The target is a poxvirus interleukin-18-binding protein. Its site spans strands and loops, with aromatic side chains alongside charged ones.

Target sequence: MRILFLIAFMYGCVHPYVNADEIKCPNLNIVTSSGEFRCTGCVKFMPNFSYMYWLAKDMRSDEDAKFIEHLGEGIKEDETVSTIDGRIVTLQKVLHVTDTNKFDNYRFTCVLTTIDGVSKKNIWLK

The binder is a nanobody, numbered sequentially rather than by an antibody scheme, and it starts as: EVQLVESGGGVVQPGRSLRLSCAASGFTLRDYIMHWVRQAPGKGLEWIGNIFPKGVKFYNPSLKSLVTISRDDSTNTLYLQMNSLRAEDTAIYYCAKEILDLGDYGGLLRSLYWGKGTLVTVSS

In silico complex, binder last:
Amino acid sequence: MRILFLIAFMYGCVHPYVNADEIKCPNLNIVTSSGEFRCTGCVKFMPNFSYMYWLAKDMRSDEDAKFIEHLGEGIKEDETVSTIDGRIVTLQKVLHVTDTNKFDNYRFTCVLTTIDGVSKKNIWLK
Amino acid sequence: EVQLVESGGGVVQPGRSLRLSCAASGFTLRDYIMHWVRQAPGKGLEWIGNIFPKGVKFYNPSLKSLVTISRDDSTNTLYLQMNSLRAEDTAIYYCAKEILDLGDYGGLLRSLYWGKGTLVTVSS
């Protein structure tokens, strides 16, 4: 028996509008430093269900991407740090890859889910 | 093989509550982002909410006071509790598993595996 797969557009369908605010949130940015990937994103004021997380995909495998908590030792995701500056909430989430041999063929994805939609950015160890 | 089977739909009177179930097989439910979505007759899809592996939940703001998502990891089952049902809650209700790897296809898109749906009719 074959499983029927459906693809749907999700968060965009339920988010009504964007305020005409001069302040804009830039796209996700990832800065690398000494085995760390620091993802930075932002939401406009009233960010009542934003969620930032990392995913990892073994590019040699057919398996789907996984949350960092499911990958065992050698990799760690910090808690999200948020700061408020006026009408902008800045979110940061750091991924630590300590076993670079184990994860050498992985793609890492920073995801920011907000009421307005989903932003993603990929990065590699190399 | 991945399967999602919704149940618990049927005809229900306005003002009543209903709990829908989604039995998952072929994958561990708590390892994925799971969603509930509905489609009223002649309408587009309406997202209800989701639940993340760590149990964090997000809801459509217009439905937040009426619905609760939960799961039972021991039975690999997702639930949708709906309260104070109204005629406009008549719809086919789907559970869905999020596909996390979309390659470089980004923006606002998410890819979902859909169940077959269960019909809820709210009628006097």

Every binding outcome here is computed from structures that are themselves predicted, and nothing is measured.

Is the His35Trp, Val56Leu, Leu102Trp mutant predicted to bind more tightly than the starting design? No, less tightly. Trp35 in CDR1 gains contact with target Phe49, and Trp102 in CDR3 makes a backbone hydrogen bond to target Lys120. However, CDR2 position 56 loses target Tyr51 and the binder shifts. No single swap can be blamed, and the start remains the running best.

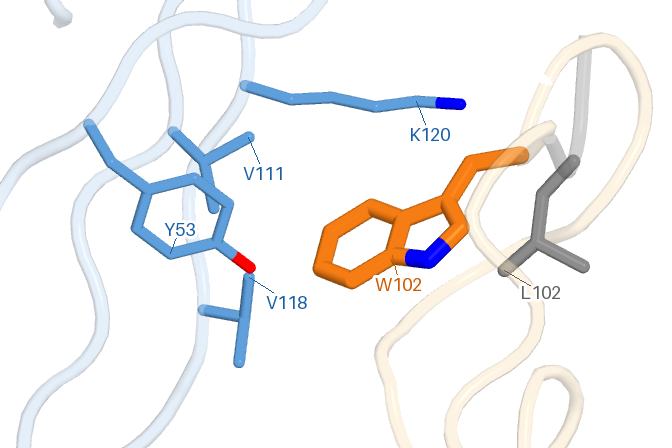
Leu102Trp is shown near target Tyr53, Val118 and Lys120, with the old side chain gray, the new one orange and target residues blue. Throughout, dashed lines are the polar contacts of just the one model drawn; some don't hold up in repeat predictions, and the text doesn't count them.

Does Asp101Arg reduce predicted binding? Yes, sharply, and it is discarded. Asp101 in CDR3 forms salt bridges with target Lys57 and Arg107, whereas the mutant cannot be placed reliably on the target. Arginine probably turns those attractions into repulsion, outweighing any benefit from nearby target Asp64.

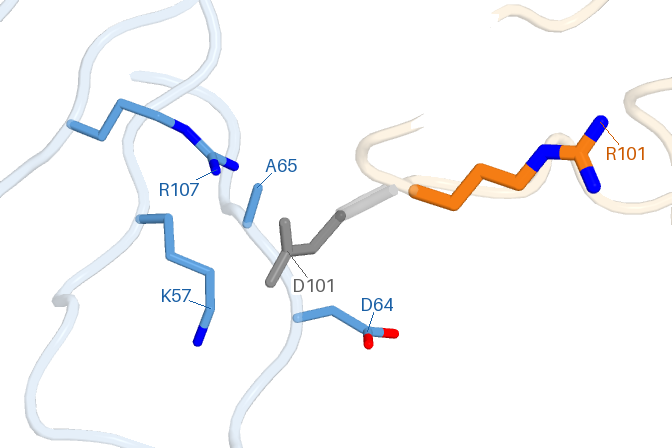
Asp101Arg is shown with target Lys57, Asp64 and Arg107.

Is Gly107Asn a predicted upgrade over the running best? No, it's a sideways move. This CDR3 glycine only grazes target Val118 and Ser119, while asparagine rests against target Lys120 and hydrogen-bonds to its backbone. The added contacts bring no evident gain, so glycine stays.

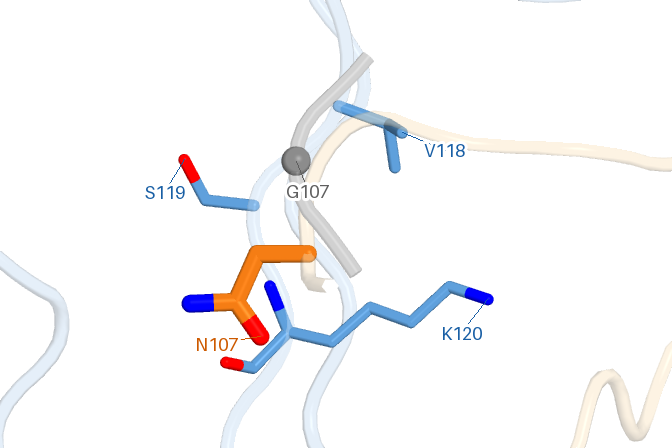
Gly107Asn is shown with target Val118, Ser119 and Lys120.

Would ordering Phe52Tyr with Asp104Glu be expected to give me a better binder? Yes, a better binder, and both swaps are kept. In a shifted pose, CDR2 position 52 still lies against target Tyr51 and Tyr53, but trades contact with target Phe67 for a hydrogen bond to Thr113. CDR3 position 104 loses its hydrogen bond to target Asn122 and only brushes Lys120. Adding a hydroxyl while keeping the ring may help, though neither swap is tried alone.

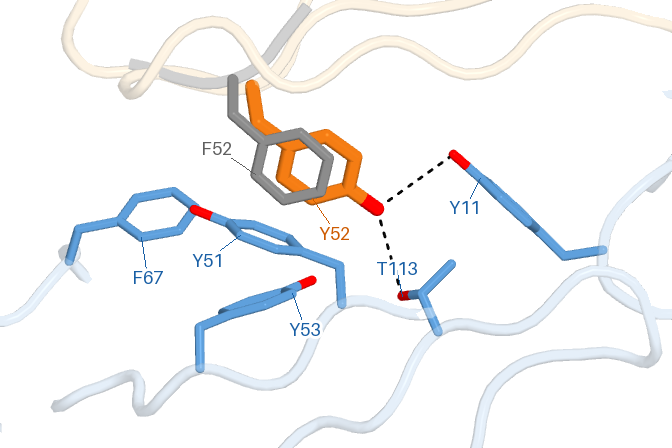
Phe52Tyr is shown with target Tyr51, Tyr53, Phe67 and Thr113.

Does Ile99Thr make this a better binder? No, it is predicted to be far worse, and is dropped. Ile99 in CDR3 has only glancing contact with target Asp64, yet the mutant has no dependable binding position. The contacts don't explain this; perhaps isoleucine supports the loop's shape.

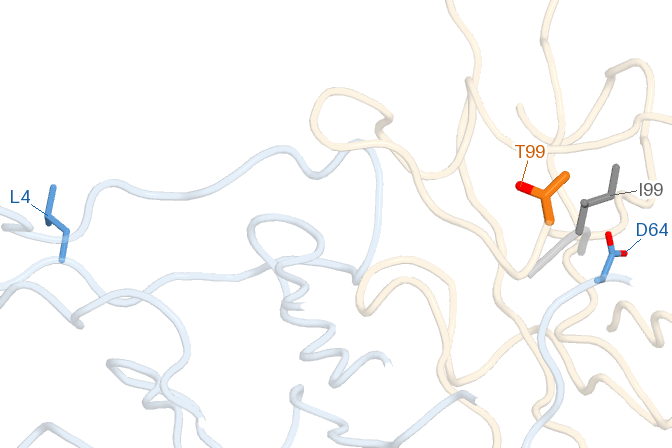
Ile99Thr is shown with target Leu4 and Asp64.

How does the Asp101Ser, Leu108Phe, Leu112Ile mutant compare with the running best in predicted affinity? It falls far short, and is set aside. Neither CDR3 leucine has a lasting target contact beforehand, while serine removes the charge suited to target Lys57 and Arg107. No convincing complex emerges. A need for an acid at 101 would fit both this and Asp101Arg, but the other swaps may contribute.

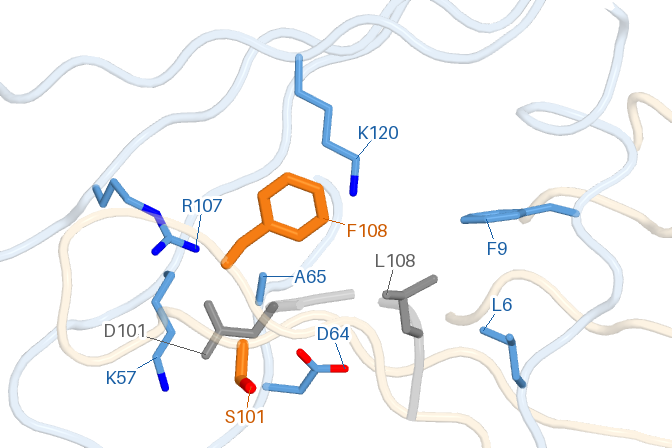
Leu108Phe and Asp101Ser are laid onto the earlier design's pose, with target Phe9, Lys57, Asp64 and Arg107.

Is the Tyr52Glu, Leu100Lys mutant predicted to bind more tightly than the running best? No, much less tightly, so neither swap stays. Tyr52 sits against target Tyr51 and Tyr53, and Leu100 in CDR3 against target Leu55, Ala65 and Phe67. With both charged, the binder's placement becomes uncertain, plausibly because burying charges against these largely nonpolar surfaces is costly.

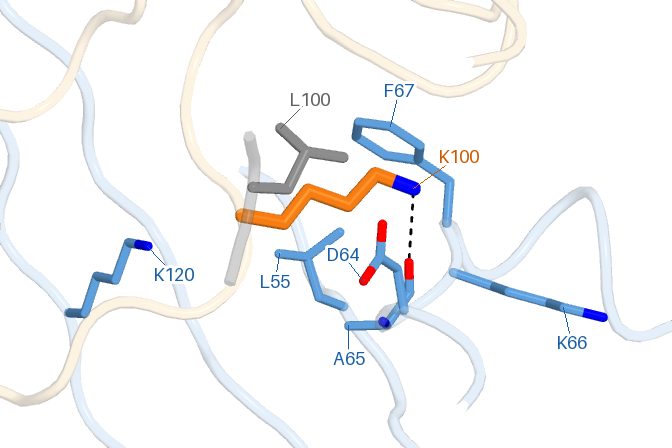
Leu100Lys is shown with target Leu55, Ala65 and Phe67.

Does Asp31His reduce predicted binding? No, it increases it, giving a new running best. Histidine at this CDR1 position stays against target His70 but loses aspartate's hydrogen bond to it, while framework Trp47 gains contact with target Phe9. Shedding the negative charge may help, though the contacts leave the cause open.

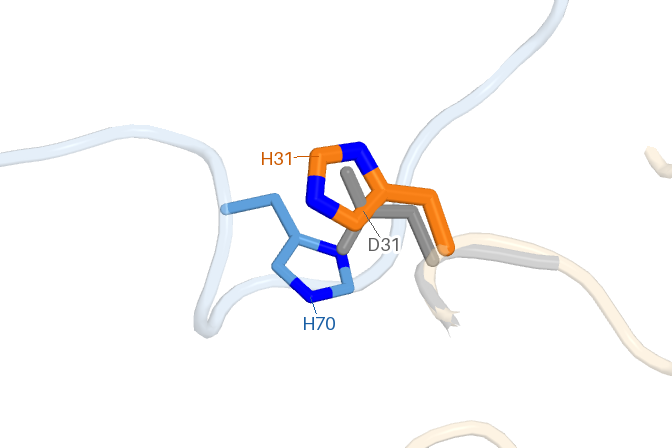
Asp31His is shown with target His70.

Is the combination of His31Ser, Gly106Val and Gly107Pro an upgrade? Yes, it's a predicted upgrade, and all three carry forward. Ser31 only skims target His70 and Phe67. In CDR3, position 106 goes from no stable contact to a backbone hydrogen bond with target Val118, and the light contacts of 107 move to target Asp116 and Gly117. As the binder shifts, its Tyr32 gains a hydrogen bond to target Asp64, its Trp47 exchanges target Phe9 for Ile115, and its Val56 loosens from target Tyr51. Replacing two flexible glycines may steady CDR3 along the target strand, but the credit belongs to the set.

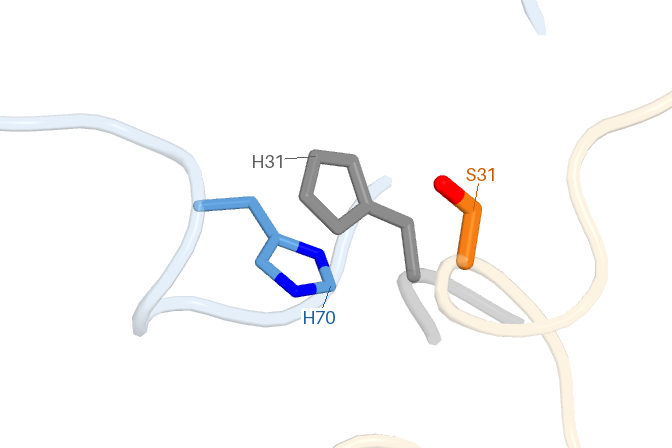
His31Ser is shown with target His70.

Would ordering Tyr32Phe give me a better binder than I have now? No, a much worse one is predicted, so tyrosine stays. Tyr32 in CDR1 presses against target Asp64 and hydrogen-bonds to it, whereas phenylalanine hardly reaches target Asp64 or Phe67. Only the hydroxyl is removed, which suggests that its bond to the acid matters.

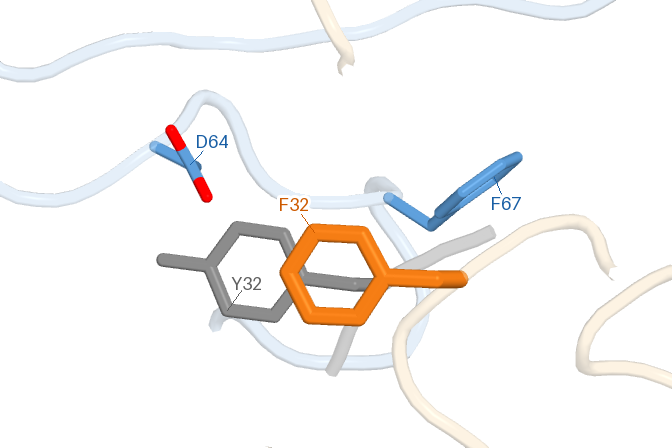
Tyr32Phe is shown with target Asp64 and Phe67.

Do Asn50Trp and Val56Tyr make this a better binder? No, a far worse one by prediction, and both CDR2 swaps are dropped. Trp50 lies against target Phe49 and Tyr51, where asparagine only grazed Phe49, and position 56 loses its faint touch on target Tyr51. Elsewhere, binder Tyr32, Phe58 and Leu108 lose contacts with target Asp64, Phe49 and Asp116, respectively. The added bulk may disturb the surrounding fit.

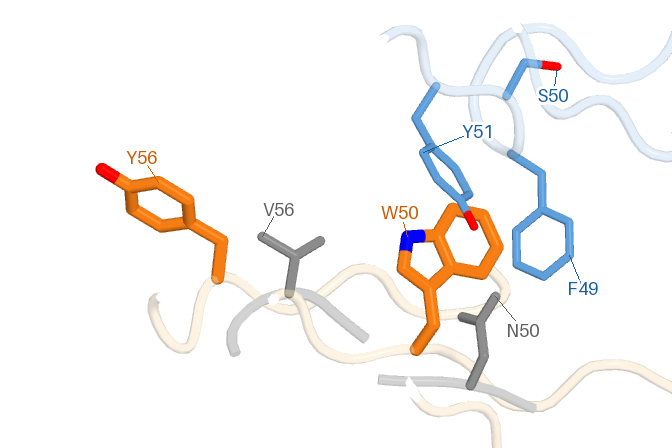
Asn50Trp and Val56Tyr are shown with target Phe49, Ser50 and Tyr51.

How does the Ser31Leu, Leu100Glu, Val106His mutant compare in computed affinity? It falls far short of the running best, which stands. Beforehand, Ser31 makes only light contact, Leu100 meets target Leu55 and forms a backbone hydrogen bond to Lys120, and Val106 pairs with the backbone of target Val118. Afterwards, no trustworthy arrangement is found. Charge at 100 is again a suspect, though it never appears without other swaps.

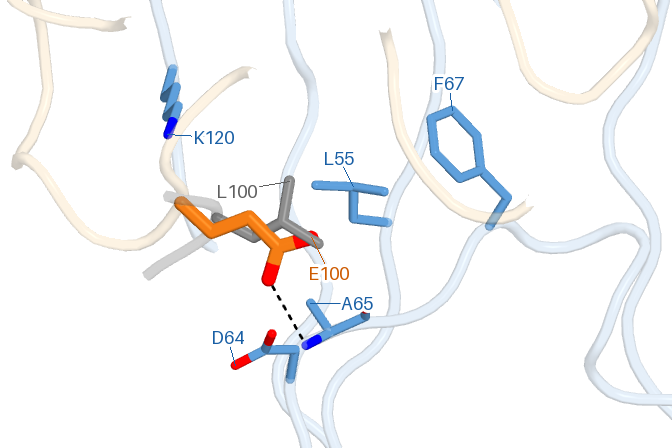
Leu100Glu is shown with target Leu55, Asp64, Phe67 and Lys120.

Is the Ile33Pro mutant modelled to bind more tightly than the running best? Yes, more tightly, and it takes over. Proline in CDR1 keeps isoleucine's contact with target Phe67 but gives up target Tyr53. Meanwhile, binder Tyr52 regains target Phe67 and binder Val56 regains target Tyr51. A smaller, more rigid residue may let CDR2 settle against the aromatic patch.

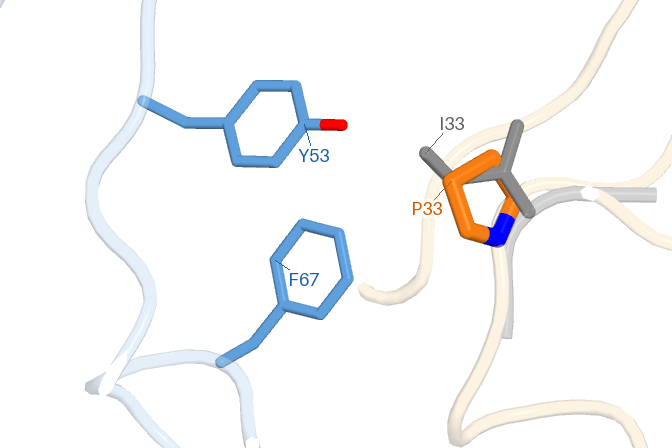
Ile33Pro is shown with target Tyr53 and Phe67.

Do Tyr105Gly and Leu108Arg reduce predicted binding? Yes, greatly, and neither CDR3 swap is kept. Tyr105 covers target Gly117, Val118 and Ser119, all of which glycine loses. Leu108 meets target Ile115 and bonds to the backbone of Asp116, while arginine merely brushes target Thr113 and Thr114. The binder shifts, gaining contacts through Leu100 and Asp101 but losing Tyr32's hydrogen bond to target Asp64 and Lys54's salt bridge to target Glu77. Together, the swaps probably loosen the loop's hold on this stretch.

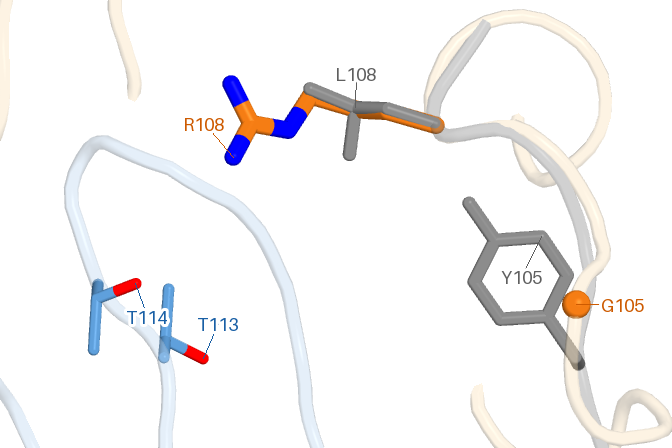
Leu108Arg and Tyr105Gly are shown with target Thr113 and Thr114, the old binder laid onto the new pose.

Is Glu104Gln an upgrade for predicted binding? No, it's a sideways move, and glutamate stays. Both residues make the same hydrogen bond from the CDR3 backbone to that of target Lys120, so the side chain's charge seems to matter little.

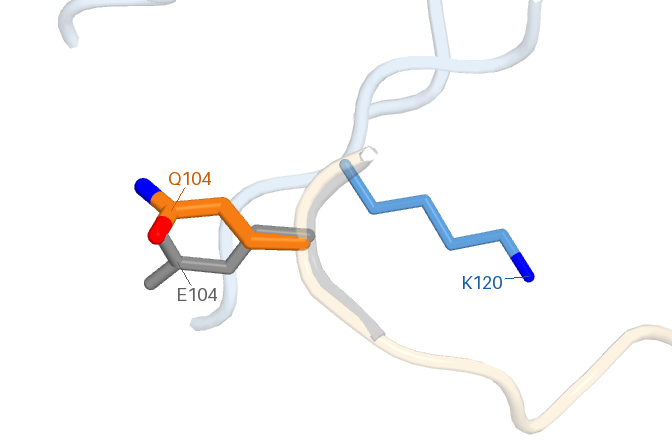
Glu104Gln is shown with target Lys120.

The best design overall carries Asp31Ser, Ile33Pro, Phe52Tyr, Asp104Glu, Gly106Val and Gly107Pro. It is predicted to bind far better than the start, with a confidently modelled interface.

Its sequence is: EVQLVESGGGVVQPGRSLRLSCAASGFTLRSYPMHWVRQAPGKGLEWIGNIYPKGVKFYNPSLKSLVTISRDDSTNTLYLQMNSLRAEDTAIYYCAKEILDLGEYVPLLRSLYWGKGTLVTVSS

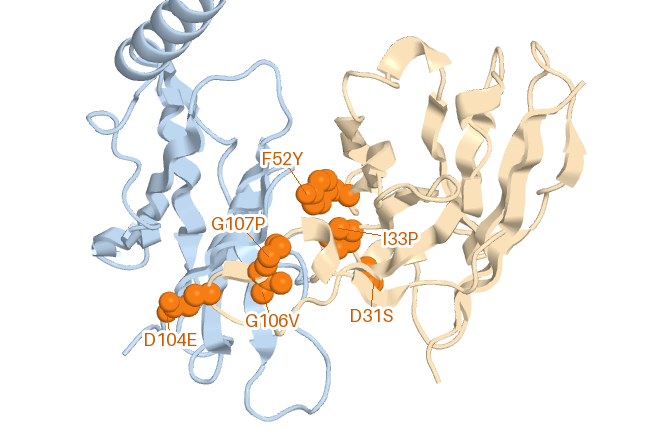
The whole final complex is shown with the target pale blue, the binder pale orange and side chains that differ from the start as orange spheres.

The predictions favor a binder that covers target Phe49, Tyr51, Tyr53 and Phe67 with rings and compact nonpolar side chains, here Pro33, Trp47, Tyr52, Pro53, Val56 and Phe58. Around that patch, binder Tyr32 offers a hydroxyl to target Asp64, while binder Lys54 and Asp101 pair with target Glu77 and Arg107. In CDR3, they favor keeping Ile99 and Leu100 nonpolar and laying the loop along target Ile115 to Lys120, with backbone hydrogen bonds from 104, 106 and 108 and packing from Tyr105 and Leu108. Position 104 accepts glutamate or glutamine.

They disfavor losing the hydroxyl at binder position 32, threonine at 99 and arginine at 101. On the weaker evidence of combined swaps, they also argue against charge at 52 or 100, serine at 101, extra bulk at 50 and 56, and giving up the packing at 105 and 108.